Biochemist: A tryptophan sits on a strand at the binding site of our target, argininosuccinate lyase from an Ignavibacteria bacterium. The binder is a nanobody, numbered sequentially rather than by an antibody scheme.

Target: MKKAFYLAVFAVLFFAASQEVSAQAAQDFTLVNQTGVSIYQLHVSPSDTKMWGDDVLASGVLNSGTQTGIVFSPANEVCLYDIKVTDKDGSSLYWTGVDLCKYAEITLYYDFDKAEGTATFK

Starting nanobody: QVQLQESGGGLVQAGGSLRLSCAASGSISSFNTVGWYRQAPGKQRELVAHSYSDGSTDYADSVKGRFTISRDNAKNTVYLQMNSLKPEDTAVYYCNAVRKITSNSGIEYWGQGTQVTVSS

Structure prediction before any mutation:
């Protein structure tokens, strides 16, 4: 029997609240944009689904030099995710098989001379 | 930064042929995958053809035997030869290219699309 599995991923720019935070998902992470360009779309999907879900930023933009929190709700047991960021021209950088149970901060870089994206994970 | 620009679309009668071109502003020999996708009104974008760097190709079932993807690395251009066109081939056709950086990361580029309309 196939288990129905719903994943909601949210970009949380700024929140100071007095609610219960003990249920924070292990996969929550900070995305840091150091690419030199603005990120217009962010997709985060389980690696085993082979398809992208909805844009997590919705109508928001993650400017270079800024960061955002990505919150998983509800929490789940999936650790491996594919991540794709897309600029205003429709070009994308992607990473597959990222262990979000291990890493909580992902910093994205882009080398314009080599036309290469890189990332650090911690 | 690579730009992809499609051309060669237009109106054609059923049974006719068209050749689409996708010009890249940089070397296409560095791309692991180049391909064509299409999107008809009210439908999701779907794969038409891939050309891989090892020389292999892959086609959607609906176009096998009618469409041929090819590369010309000297001209930095990807082609889609479309023969025996049907009205259901009517769509905007998009060029796509992927360059892998590591086994688990890369860059994806899209063109802006060219309209193909097949009349009965």
């Amino acid at each position: 029997m196939k288990k129905a599995f719903y994943l909601a991923v949210f970009a949380v720019l700024f929140f100071a609240a007095s609610q219960e935070v003990s249920a924070q998902a292990a996969q929550d992470f900070t995305l840091v944009n150091q690419t030199g360009v603005s990120i217009y779309q962010l997709h985060v999907s389980p690696s085993d689904t082979k398809m992208w879900g909805d844009d997590v930023l919705a109508s928001g933009v993650l400017n270079s030099g800024t960061q955002t929190g990505i919150v998983f709700s509800p929490a789940n047991e999936v650790c491996l995710y594919d991540i794709k960021v897309t600029d205003k021209d429709g070009s994308s950088l992607y990473w597959t098989g990222v262990d979000l149970c291990k890493y909580a901060e992902i910093t994205l870089y882009y080398d314009f001379d080599k036309a290469e994206g890189t990332a650090t994970f911690k | 930064q690579v730009q992809l620009q499609e051309s060669g679309g237009g109106l054609v009668q059923a049974g006719g042929s068209l050749r689409l071109s996708c010009a890249a502003s940089g070397s296409i020999s560095s791309f692991n995958t180049v391909g064509w996708y299409r999107q008809a009104p009210g439908k999701q974008r779907e794969l038409v053809a891939h050309s891989y760097s090892d020389g292999s190709t892959d086609y959607a079932d609906s176009v096998k035997g009618r469409f041929t993807i090819s590369r010309d690395n000297a001209k930095n251009t990807v082609y889609l030869q479309m023969n025996s066109l049907k009205p259901e081939d009517t769509a905007v056709y998009y060029c796509n290219a992927v360059r892998k950086i590591t086994s688990n990361s890369g860059i994806e580029y899209w063109g802006q699309g060219t309209q193909v309309t097949v009349s009965s």

Structural biologist: The structures, and whether binding rises or falls, are computed predictions that no measurement has confirmed.

Biochemist: Is S103P/I107G, in the binder's CDR3, expected to enhance or reduce affinity?

Structural biologist: Ser103 grazes target Thr96, while Ile107 rests against target Leu93 and Glu116. The pair is expected to enhance affinity, so this mutant becomes the parent sequence. Pro103 still grazes Thr96, and Gly107 skims target Ser92, Leu93 and Tyr94. The binder shifts: its Val98 leaves Tyr94, its Gln3 meets target Tyr110, and its Ser25 and Arg99 hydrogen-bond to the target backbone at Phe112 and Lys114, respectively. Losing bulk may let the loop settle differently, but neither swap can be credited alone.

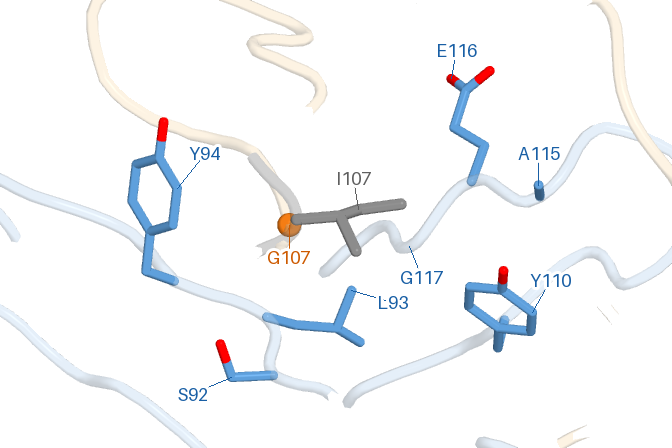
I107G near target Leu93, Tyr94 and Glu116, with the old side chain gray, the new residue orange and the target's residues blue. Throughout, dashed lines are the polar contacts of just the one model drawn; only those that persist from model to model count as bonds in the text.

Biochemist: Does N104G weaken or strengthen the association?

Structural biologist: Asn104 hydrogen-bonds with target Thr96 through both backbone and side chain. The swap greatly weakens predicted binding, leaving no reliable pose. Glycine probably costs the side-chain bond and loosens the backbone pairing.

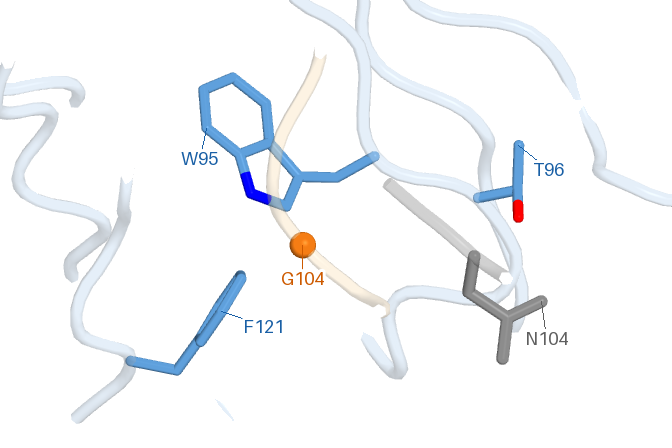
N104G, overlaid on the parent's pose, with target Trp95, Thr96 and Phe121.

Biochemist: What does Y109E do to binding?

Structural biologist: Tyr109 lies against target Leu93 and Tyr110 and hydrogen-bonds to the backbone of Ala115. Predicted binding falls sharply, and no convincing complex forms. Glutamate likely puts a charge where a ring covers nonpolar surface.

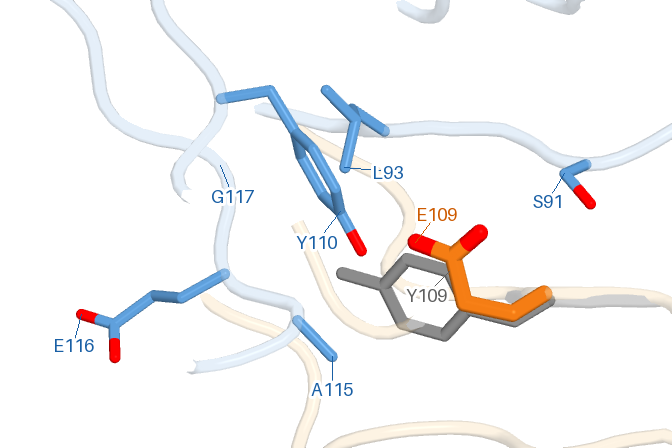
Y109E, overlaid on the parent's pose, with target Leu93, Tyr110 and Ala115.

Biochemist: How would you sort G26E, in CDR1: stronger binder, weaker binder or no change?

Structural biologist: Gly26 brushes target Asp113, Lys114 and Ala115. A much weaker binder is predicted. Glu26 brushes only Ala115, the pose shifts, and the contacts recently gained by binder Gln3, Ser25 and Arg99 disappear. Added bulk, or negative charge near Asp113, may push the binder off this loop.

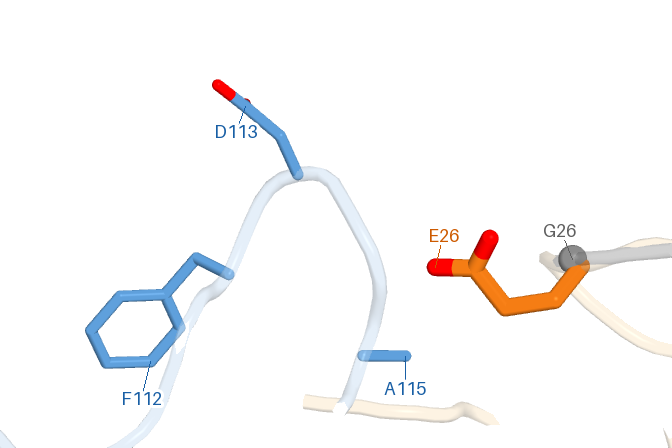
G26E, with the parent overlaid on the new pose, near target Phe112, Asp113 and Ala115.

Biochemist: Assume R99S/S105A is introduced. Is binding predicted to drop?

Structural biologist: Arg99 bonds to the target backbone at Lys114 and Ala115 and forms a salt bridge with Glu116; Ser105 leans on target Trp95. Yes, it's predicted to drop steeply, with no dependable pose. I suspect the lost arginine, since serine lacks its reach and charge, but the swaps aren't separated.

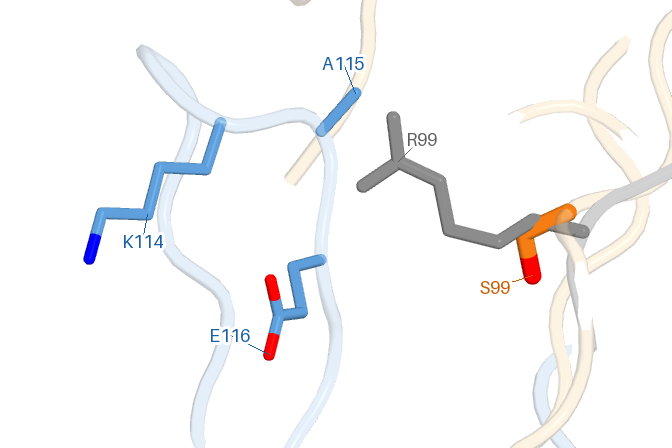
R99S, overlaid on the parent's pose, with target Lys114, Ala115 and Glu116.

Biochemist: Is S105V expected to be affinity-enhancing or affinity-reducing?

Structural biologist: That's the serine against target Trp95 again. Expected to be strongly enhancing, and it joins the parent sequence. Val105 keeps that contact, and its branched, nonpolar side chain probably suits the indole better than a hydroxyl does. Elsewhere, binder Gln3 replaces Ser25 in bonding to target Phe112's backbone and stops packing against target Tyr110, while binder Tyr109 gains packing with Ala115.

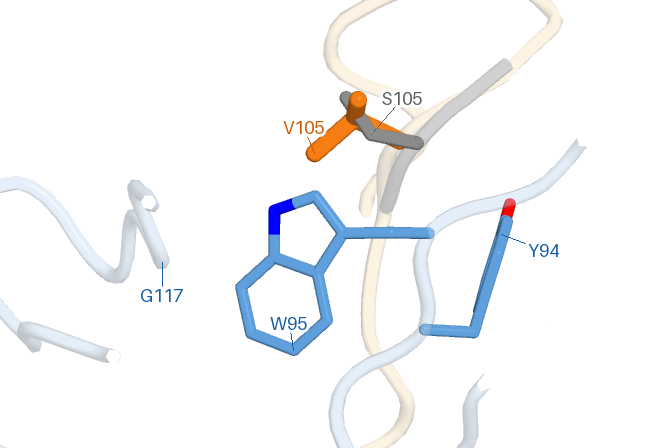
S105V with target Tyr94, Trp95 and Gly117.

Biochemist: Does G106N weaken or strengthen the association?

Structural biologist: Gly106 pairs backbone to backbone with target Tyr94. The modelled association is far weaker, and the binder has no trustworthy placement. That pairing may need the close approach or backbone angles that glycine allows.

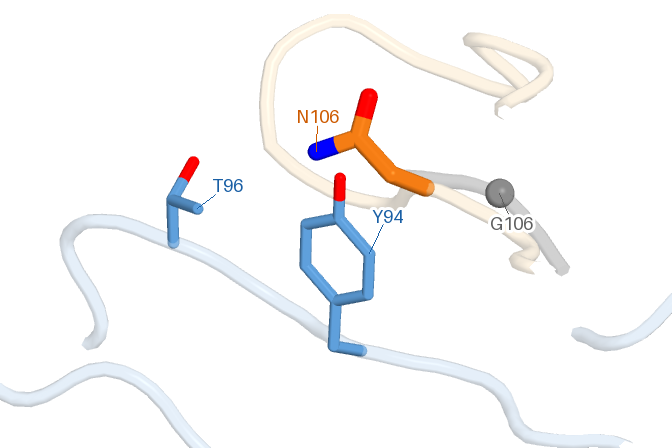
G106N with target Tyr94 and Thr96.

Biochemist: What does K100M do to binding?

Structural biologist: Lys100 only grazes target Tyr94. The swap weakens predicted binding substantially. Methionine grazes it too, but binder Gln3 loses its bond to Phe112, and both Gln3 and Tyr109 lose packing against target Ala115. The effect looks indirect; the local contact doesn't explain it.

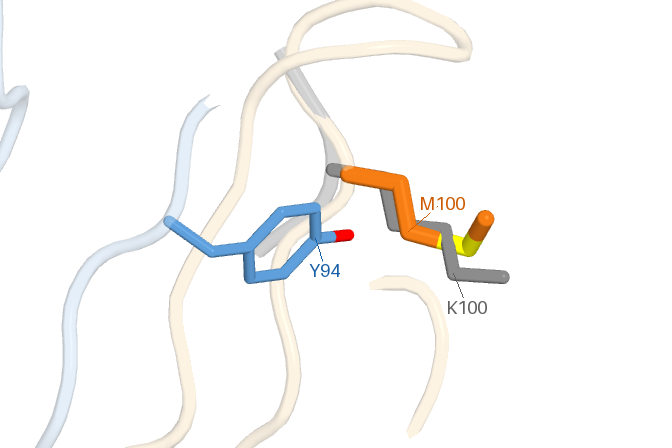
K100M with target Tyr94.

Biochemist: Which bin for G107S: stronger, weaker or unchanged?

Structural biologist: Gly107 lies lightly along target Ser92, Leu93 and Tyr94. Much weaker, by prediction, with no settled pose. The starting pose accommodates isoleucine here, but the shifted one may leave no room even for serine.

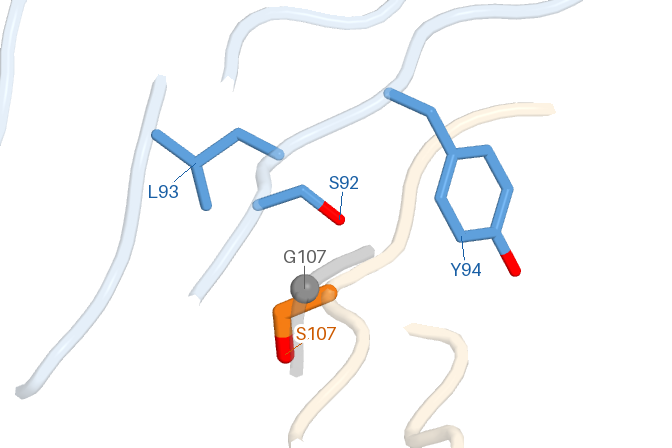
G107S with target Ser92, Leu93 and Tyr94.

Biochemist: Suppose R99K is introduced. Is binding predicted to drop?

Structural biologist: Arg99 bonds to the backbone of target Lys114 and Ala115, rests on Ala115 and pairs with Glu116. No, it's predicted to rise, and the parent sequence takes the swap. Lys99 gives up the Ala115 contacts, keeps the Lys114 bond and the salt bridge, and now also packs against Glu116. Its slimmer tip may fit better while supplying the same charge.

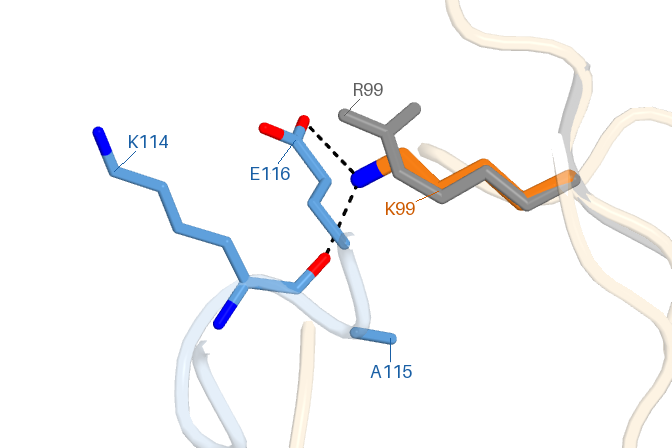
R99K with target Lys114, Ala115 and Glu116.

Biochemist: Should we expect G107L to enhance or reduce affinity?

Structural biologist: This glycine just skims the target strand from Ser92 to Tyr94. Expect a large reduction, with no credible pose. Leucine fares like serine despite being nonpolar, which suggests a problem of space or backbone shape in the present pose.

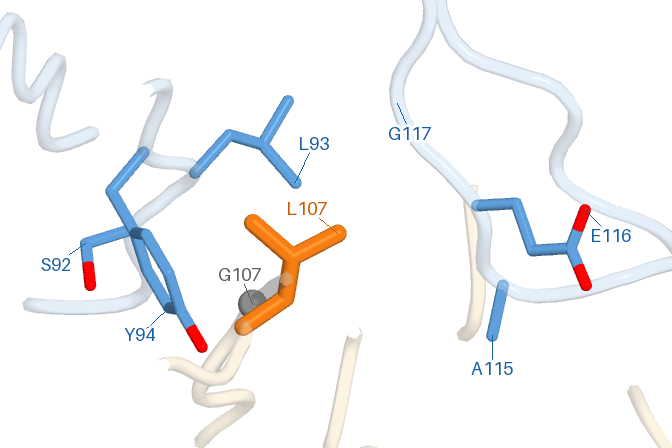
G107L, overlaid on the parent's pose, with target Ser92, Leu93, Tyr94 and Glu116.

Biochemist: Does E108R weaken or strengthen the association?

Structural biologist: Glu108 makes a backbone-to-backbone hydrogen bond with target Ser92. The swap is predicted to weaken the association greatly. Arg108 keeps that bond, so the contacts offer no explanation, though the charge reversal may matter.

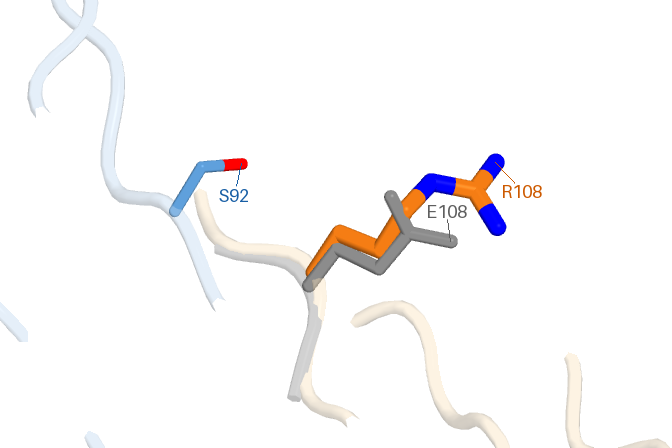
E108R with target Ser92.

Biochemist: What does F31L, in CDR1, do to binding?

Structural biologist: Phe31 presses on target Ala115. Computed binding weakens markedly. Leu31 makes no lasting target contact, and binder Gln3 and Tyr109 also lose their packing against Ala115. The longer aromatic side chain may hold that cluster together.

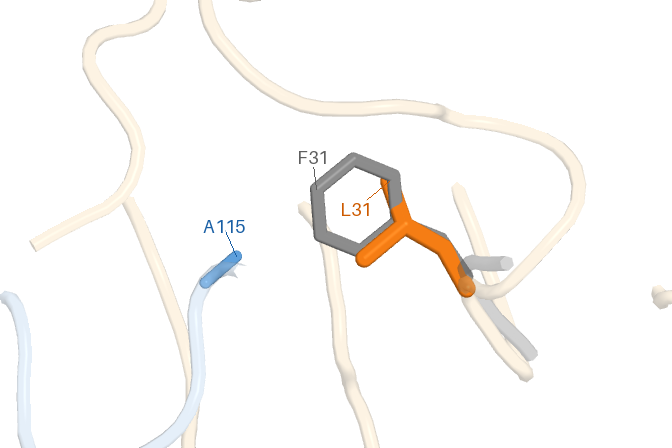
F31L with target Ala115.

Biochemist: Sort Y109P: stronger binder, weaker binder or no change?

Structural biologist: Tyr109 now nestles against target Leu93, Tyr110 and Ala115, still bonding to Ala115's backbone. A far weaker binder is predicted, without a reliable pose. Proline offers neither the aromatic ring nor the hydroxyl, and may also distort the neighboring backbone pairing.

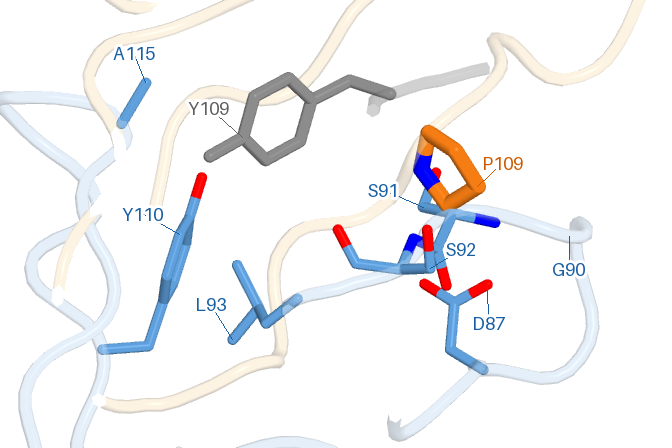
Y109P, overlaid on the parent's pose, with target Ser91, Leu93, Tyr110 and Ala115.

Biochemist: Assume V105W/Y109V is introduced. Is binding predicted to drop?

Structural biologist: Val105 sits on target Trp95, and Tyr109 spans target Leu93, Tyr110 and Ala115. Yes, it's predicted to drop heavily, and no clear pose emerges. Losing the tyrosine could suffice, judging by its other replacements, so tryptophan's own effect remains unknown.

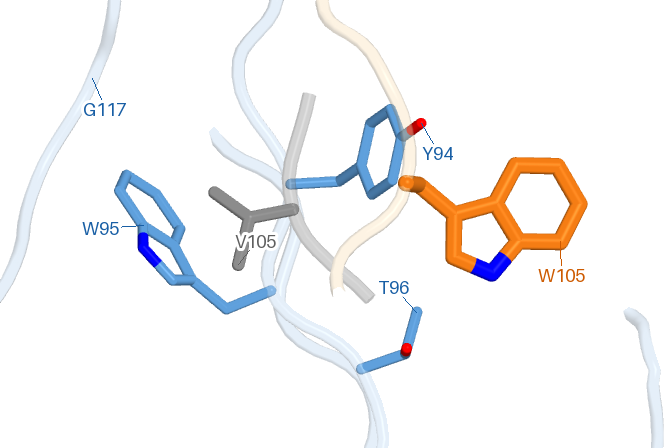
V105W, overlaid on the parent's pose, with target Tyr94, Trp95 and Thr96.

Biochemist: Which design comes out best overall?

Structural biologist: The one carrying R99K/S103P/S105V/I107G, predicted to bind far better than the start, with a confidently modelled interface.

Its sequence: QVQLQESGGGLVQAGGSLRLSCAASGSISSFNTVGWYRQAPGKQRELVAHSYSDGSTDYADSVKGRFTISRDNAKNTVYLQMNSLKPEDTAVYYCNAVKKITPNVGGEYWGQGTQVTVSS

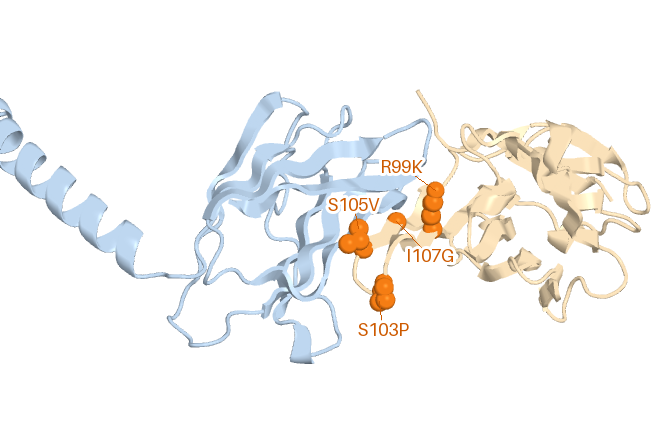
The whole final complex, with the target pale blue, the binder pale orange and the side chains that differ from the start as orange spheres.

Biochemist: So what does this target want from a binder?

Structural biologist: The predictions favor a CDR3 that runs along the target's strand, with binder Asn104, Gly106 and Glu108 pairing with the backbone of Thr96, Tyr94 and Ser92. Between them, they favor a compact nonpolar side chain at 105, against target Trp95, and glycine at 107. Pro103 accompanies that glycine, though its own contribution is unknown.

Around the target's nearby loop, they favor a positive charge at binder position 99, lysine over arginine, facing target Glu116, which binder Ile101 also contacts. The binder's aromatic Phe31 and Tyr109 join its Gln3 around target Ala115, with Tyr109 also covering target Leu93 and Tyr110.

They argue against adding side chains at binder positions 26, 106 or 107 in this pose, stripping the side chain from Asn104, or giving up either aromatic ring. They also disfavor methionine at 100 and arginine at 108, so a side chain that hardly meets the target isn't necessarily free to change.